Q: The target is an AbfB domain-containing protein from Bacillales.

Target sequence: MKLGLFPNGTTEDQEYNKNEYGQIHQKRSGSMTYMSLRSYNYPERFIRHRNYLGEISPIISDLDKKDATFNLVWIDEVRQIARLESYNYPNHFLRHQNYRIMISPDNQNDPVMQGDSMWFVDGGLAGSEGISFQSRNYPKFYIRHRNNQLWLDRINLNSELDRKDSTFLVTRPWSDLLENRQTYWTYY

Starting minibinder: MRRLKIFIFDFDREPSDVDLDRIARASADEMRGRGFDPRDYDSTARADRDDDGRPYAVVLFRRRRR

A: All structures and outcomes here come from computational prediction, and none has been measured in an assay.

Q: What happens with binder substitutions Ile8 to Tyr in strand 1, Ile23 to Val in the helix and Asp51 to Lys in a loop? Ile8 touches target Tyr184, Ile23 has no lasting contact, and Asp51 meets target Lys65 and Trp174.

A: Predicted binding is stronger, and this design becomes the template. The binder repositions, with Tyr8 against target Thr171 and Arg172. Lys51 keeps Trp174 but loses the Lys65 salt bridge, and Val23 stays clear. The larger ring may help, but no substitution is isolated.

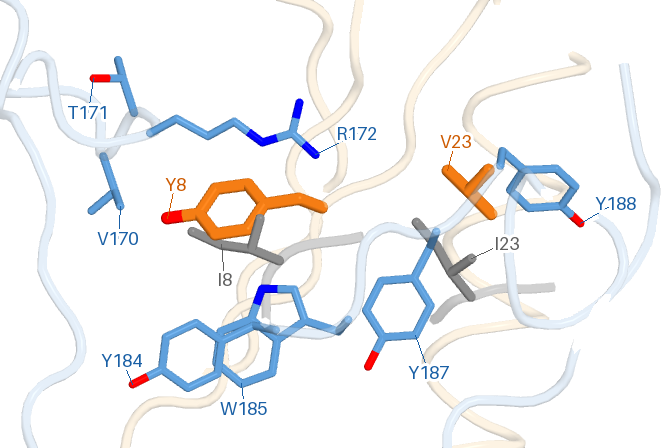
Ile8 to Tyr and Ile23 to Val, old side chains gray and new ones orange, with target residues including Thr171, Arg172 and Tyr184 in blue. These views use one predicted model apiece and draw its polar contacts as dashes; the discussion ignores those that don't recur across predictions.

Q: How about Leu4 to Val, Tyr56 to Trp and Arg62 to Asn? These strand residues rest on target Trp74, Arg172 and Gly123, respectively.

A: The design is expected to be a much weaker binder. Val4 leaves Trp74 for target Gln80, Val121 and Ile131, Trp56 covers Thr171 and Arg172, and Asn62 only grazes the surface. The shortened side chains may fit poorly, though the effects cannot be separated.

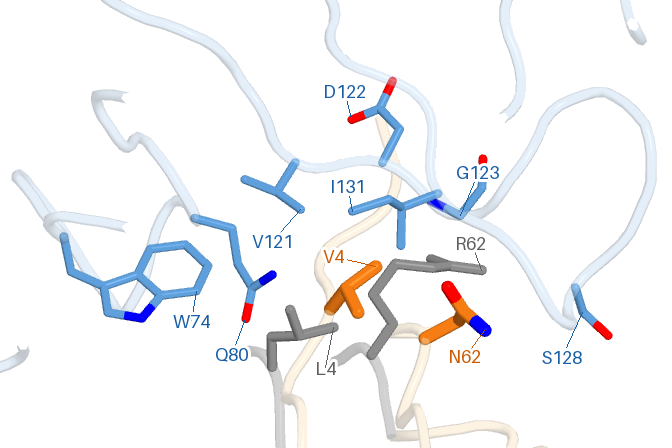
Leu4 to Val and Arg62 to Asn near target Trp74, Val121 and Gly123.

Q: Suppose strand residues Thr44, Asp48 and Tyr56 all become Gln. Thr44 touches target Ser128 and Glu129, Asp48 pairs with Arg38, and Tyr56 hydrogen-bonds to the Arg172 backbone.

A: The predicted effect is strongly negative. The binder has no reliable placement, so its new contacts are unknown. Losing the Asp48 charge may contribute.

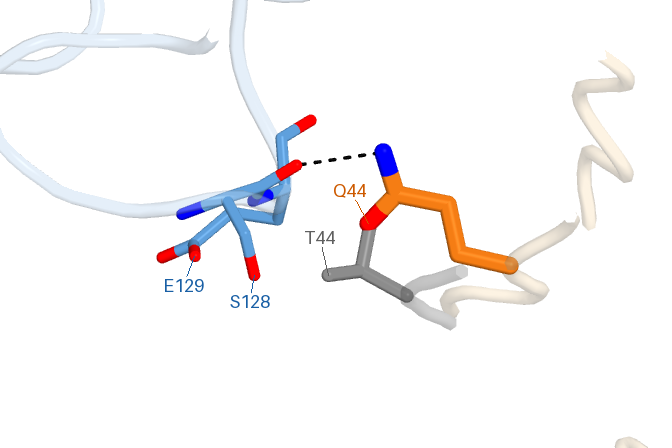
Thr44 to Gln beside target Ser128 and Glu129.

Q: In strand 1, Phe9 lies against target Tyr187. What does Phe9 to Tyr do?

A: Predicted binding hardly changes, so the template stays. The binder shifts and Tyr9 meets target Asn17, apparently trading one contact for a comparable one.

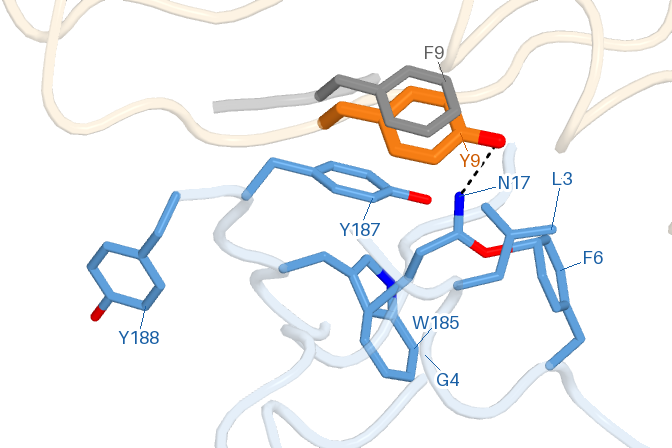
Phe9 to Tyr near target Asn17 and Tyr187.

Q: And Arg46 to His in strand 2? The arginine touches target Glu129 and Leu169, hydrogen-bonds to the Val170 backbone and sits near the like-charged Arg38.

A: This design is predicted to bind worse. His46 keeps those contacts and drops the like-charge pairing, so the contacts do not explain the loss.

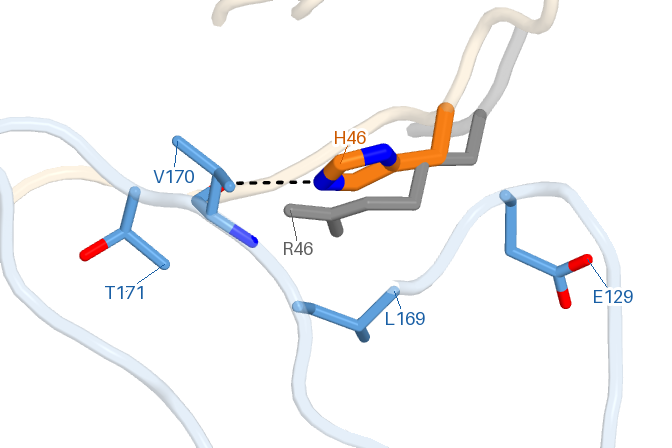
Arg46 to His beside target Glu129, Leu169 and Val170.

Q: Asp10, in strand 1, forms a salt bridge with target Arg172 and a backbone hydrogen bond with Tyr187. What about Asp10 to Phe?

A: It is predicted to destabilize the complex. Phe10 leans on target Tyr184 and both polar links disappear. Ring packing probably cannot replace them.

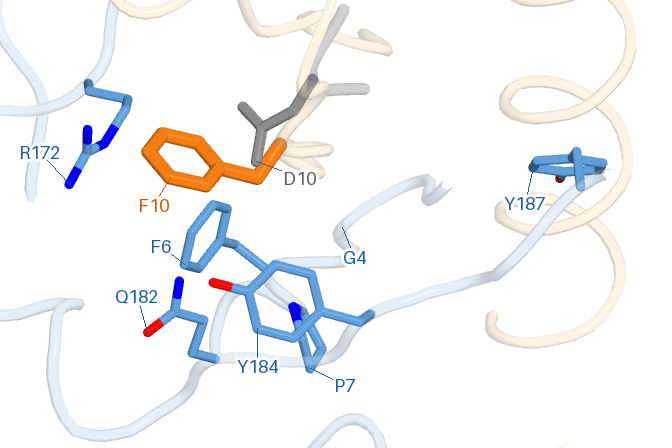
Asp10 to Phe near target Arg172, Tyr184 and Tyr187.

Q: What follows from Asp48 to His, at the strand 2 salt bridge with target Arg38?

A: Predicted binding is weaker. His48 settles against target Leu169 and Thr171. Binder Arg46 gains a salt bridge to Glu129 but loses its Val170 hydrogen bond, and Tyr8 leaves Thr171. Pairing an acid with Arg38 likely helps align the binder.

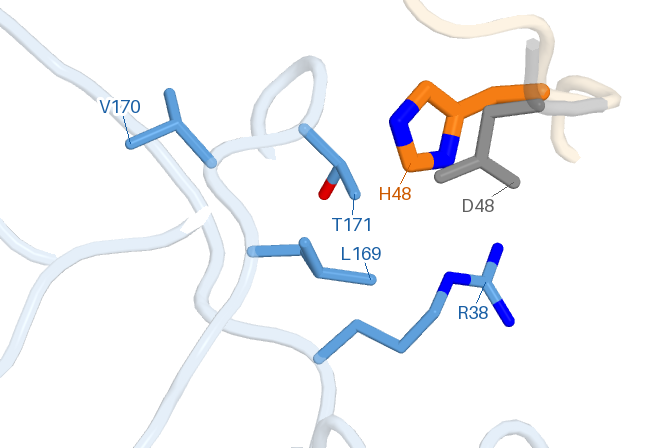
Asp48 to His near target Arg38, Leu169 and Thr171.

Q: Tyr56, in strand 3, lies along target Arg172 and bonds to its backbone. How does Tyr56 to Gly fare?

A: The predicted effect is roughly neutral. Gly56 scarcely reaches Arg172, but binder Phe9 now hydrogen-bonds to that residue, and Tyr8 engages target Tyr34 and Pro173. This rearrangement may compensate for the missing ring.

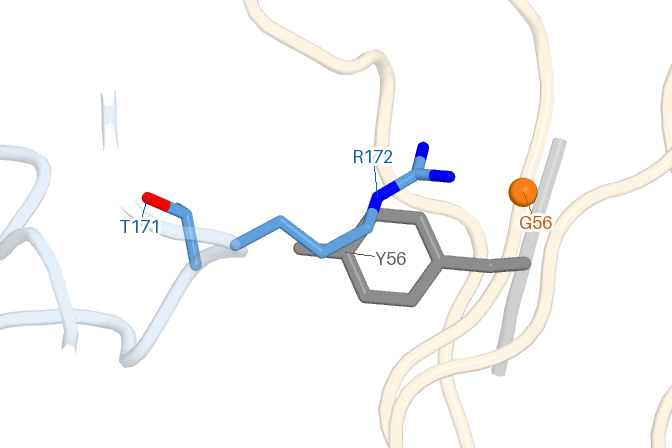
Tyr56 to Gly beside target Thr171 and Arg172.

Q: What about Ala26 to Gln, at a helix position without a persistent target contact?

A: The design is expected to bind about as well as the template. Gln26 touches target Trp185 and hydrogen-bonds to Tyr187, but these additions seem to count for little.

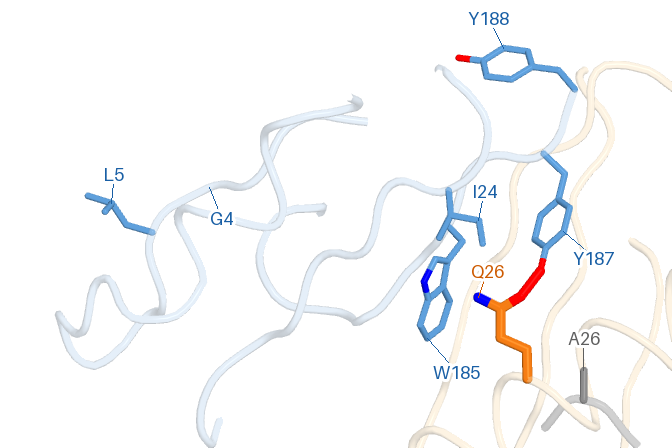
Ala26 to Gln near target Trp185 and Tyr187.

Q: Loop residue Arg3 touches target Glu77 and Gln80 and hydrogen-bonds to the Val78 backbone. What comes of Arg3 to Pro?

A: Predicted binding is much stronger, making this the new template. Pro3 nestles against target Trp74, Glu77 and Gln80. Binder Arg2 gains a salt bridge with Glu77, and Arg63 hydrogen-bonds to the Glu77 and Val78 backbones. Proline probably stiffens the loop, offers Trp74 a nonpolar surface and leaves room for those arginines.

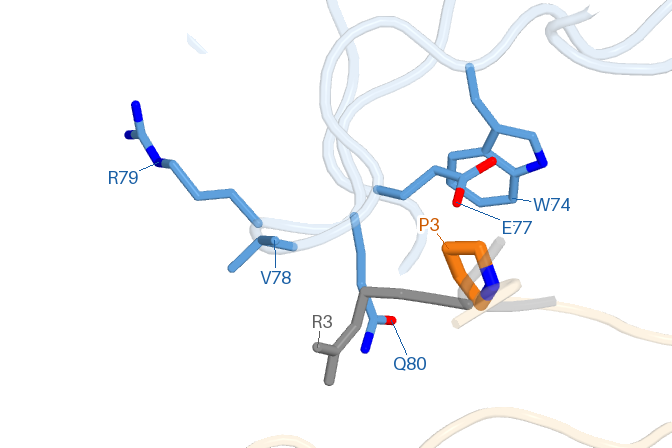
Arg3 to Pro among target Trp74, Glu77 and Gln80.

Q: Take Ala26 to Leu and Gly33 to Arg in the helix, with Phe36 to Tyr in a loop. None of the three consistently meets the target.

A: Predicted binding is essentially unchanged. Leu26 brushes target Gln14 and the others stay clear, probably too peripheral to matter.

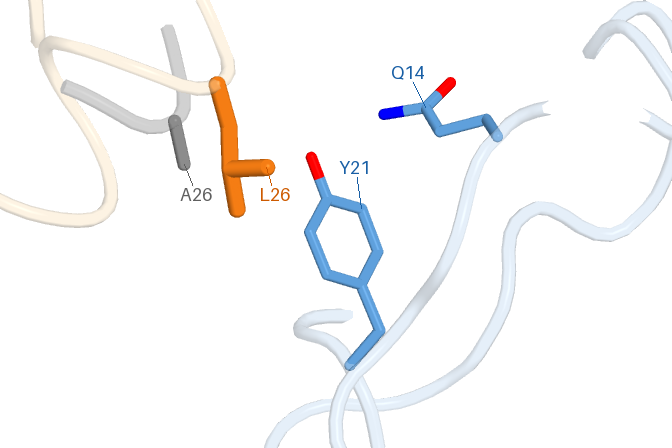
Ala26 to Leu near target Gln14 and Tyr21.

Q: What of the strand substitutions Lys5 to Gln, Tyr8 to Trp and Tyr56 to Gln? Lys5 grazes target Glu12, while the tyrosines touch Arg172 and hydrogen-bond to the Thr171 and Arg172 backbones, respectively.

A: The combination is predicted to bind worse. Gln5 meets target Tyr187, Trp8 keeps its packing and adds Thr186, and Gln56 hardly reaches Arg172. Both tyrosine hydrogen bonds vanish. Since Gly56 is tolerated in the earlier template, the loss at position 8 may matter more, but it is not isolated.

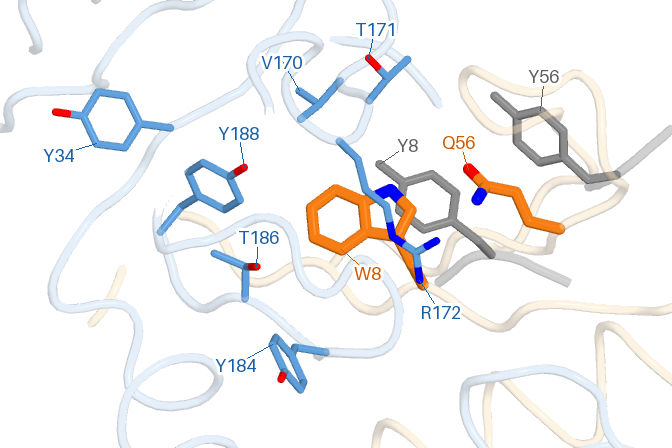
Tyr8 to Trp and Tyr56 to Gln around target Thr171, Arg172 and Thr186.

Q: And Ala26 to Leu alone, where the helix alanine makes no regular contact?

A: Little changes in predicted binding. Leu26 skims target Lys18 and Gly22, likely burying too little surface to help.

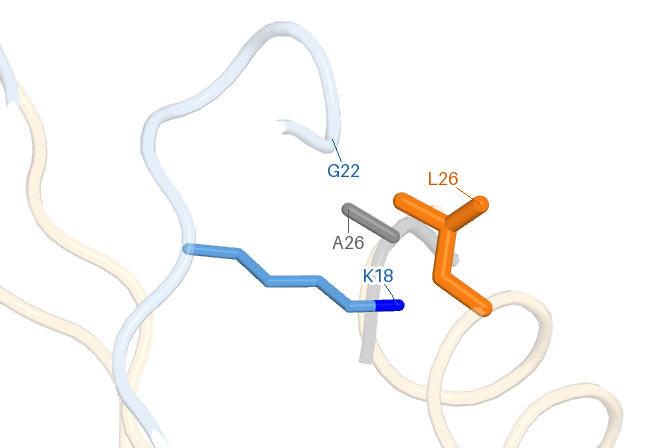
Ala26 to Leu near target Lys18 and Gly22.

Q: Consider Arg13 to His and Arg65 to Lys in loops, with Arg34 to Gln in the helix. Arg13 has no settled partner, Arg34 touches target Tyr187, and Arg65 engages Gln80, Val121 and Asp122.

A: The predicted effect is negligible. His13 stays clear and Gln34 grazes target Pro7 and Asn8. Lys65 loses the Val121 hydrogen bond but keeps Gln80 and the Asp122 salt bridge, suggesting that either positive side chain serves.

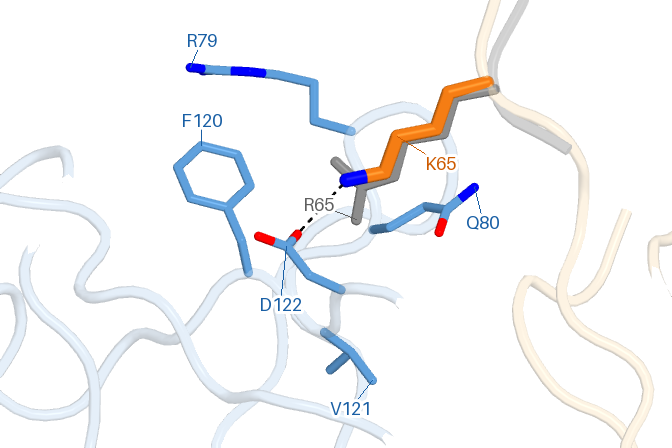
Arg65 to Lys beside target Gln80, Val121 and Asp122.

Q: How do Leu4 to Ala, Asp12 to Met and Arg62 to Ala fare? The strand residues Leu4 and Arg62 touch target Trp74 and Gly123, while loop residue Asp12 has no stable contact.

A: The design is expected to be a weaker binder. Ala4 loses Trp74, Ala62 makes only glancing contacts, and binder Arg63 loses its bonds to Glu77 and Val78. Met12 gains target Tyr187 and Tyr188. Shortening positions 4 and 62 again accompanies a loss, though neither is changed alone.

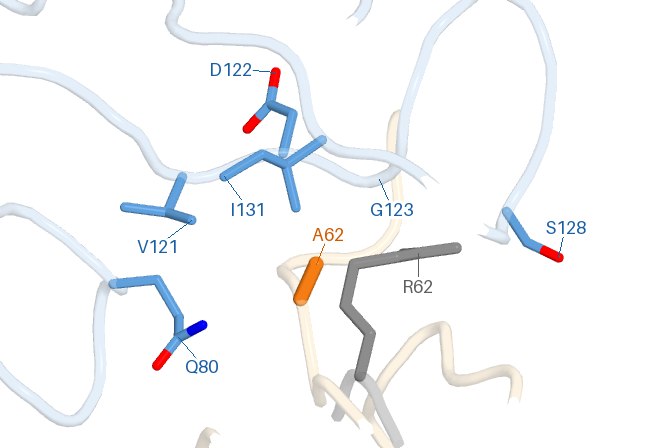
Arg62 to Ala near target Val121, Asp122 and Gly123.

Q: What about Phe9 to Gln and Thr44 to Asp in the strands, with Asp12 to Phe in a loop? Phe9 brushes target Arg172, Thr44 rests on Ser128 and Glu129, and Asp12 lacks a partner.

A: This is predicted to destabilize the complex greatly. Gln9 grazes target Thr183, Phe12 stays clear, and Asp44 keeps both neighbors and hydrogen-bonds to Ser128. Binder Arg63 and Arg65 lose contacts with Gln80. Position 44 may need a small, neutral side chain beside the acidic Glu129, as both Asp and Gln appear in poor designs, but the other substitutions could be responsible.

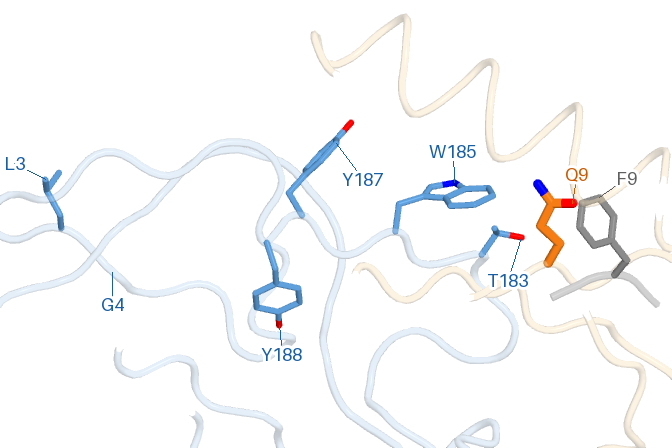
Phe9 to Gln near target Thr183, Trp185 and Tyr187.

Q: And Phe7 to Tyr, at a strand 1 position with no sustained target contact?

A: Predicted binding stays about level. Tyr7 also finds no partner, so its hydroxyl presumably adds nothing.

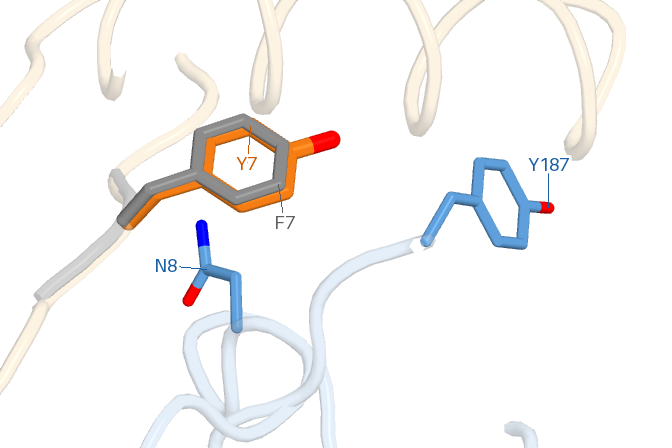
Phe7 to Tyr with target Asn8 and Tyr187.

Q: Which design is best overall?

A: The template carrying Arg3 to Pro, Ile8 to Tyr, Ile23 to Val and Asp51 to Lys. It is predicted to bind far better than the start, with a confidently modelled interface.

Final sequence: MRPLKIFYFDFDREPSDVDLDRVARASADEMRGRGFDPRDYDSTARADRDKDGRPYAVVLFRRRRR

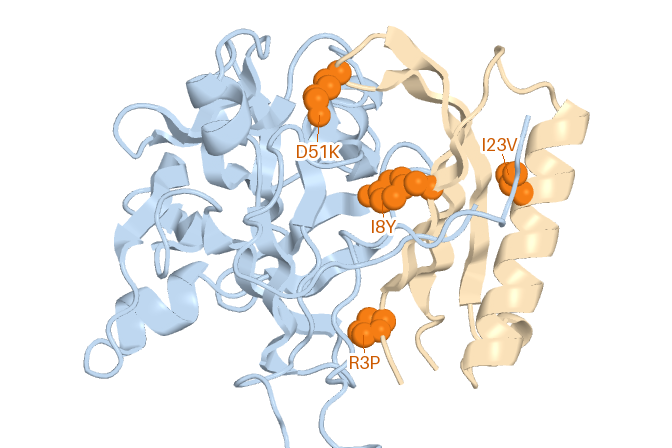
The whole final complex, with the target pale blue, the binder pale orange and side chains that differ from the start as orange spheres.

Q: What does this target want from a binder?

A: The predictions favor proline at binder position 3 against target Trp74, with Arg2 and Arg63 engaging the Glu77 loop. They also favor acids at 10 and 48, facing target Arg172 and Arg38, and arginine over histidine at 46.

Support is less direct, coming from combined substitutions, for Tyr8 against target Thr171, Leu4 on Trp74, a small neutral residue at 44, a long one at 62, and positive charges at 51 and 65, facing Asp176 and Asp122. Positions 7, 26 and 56 appear tolerant.

The predictions argue against swapping the two acids for rings, shortening 4 and 62 together, or counting on extra contacts near target Tyr187 to strengthen binding.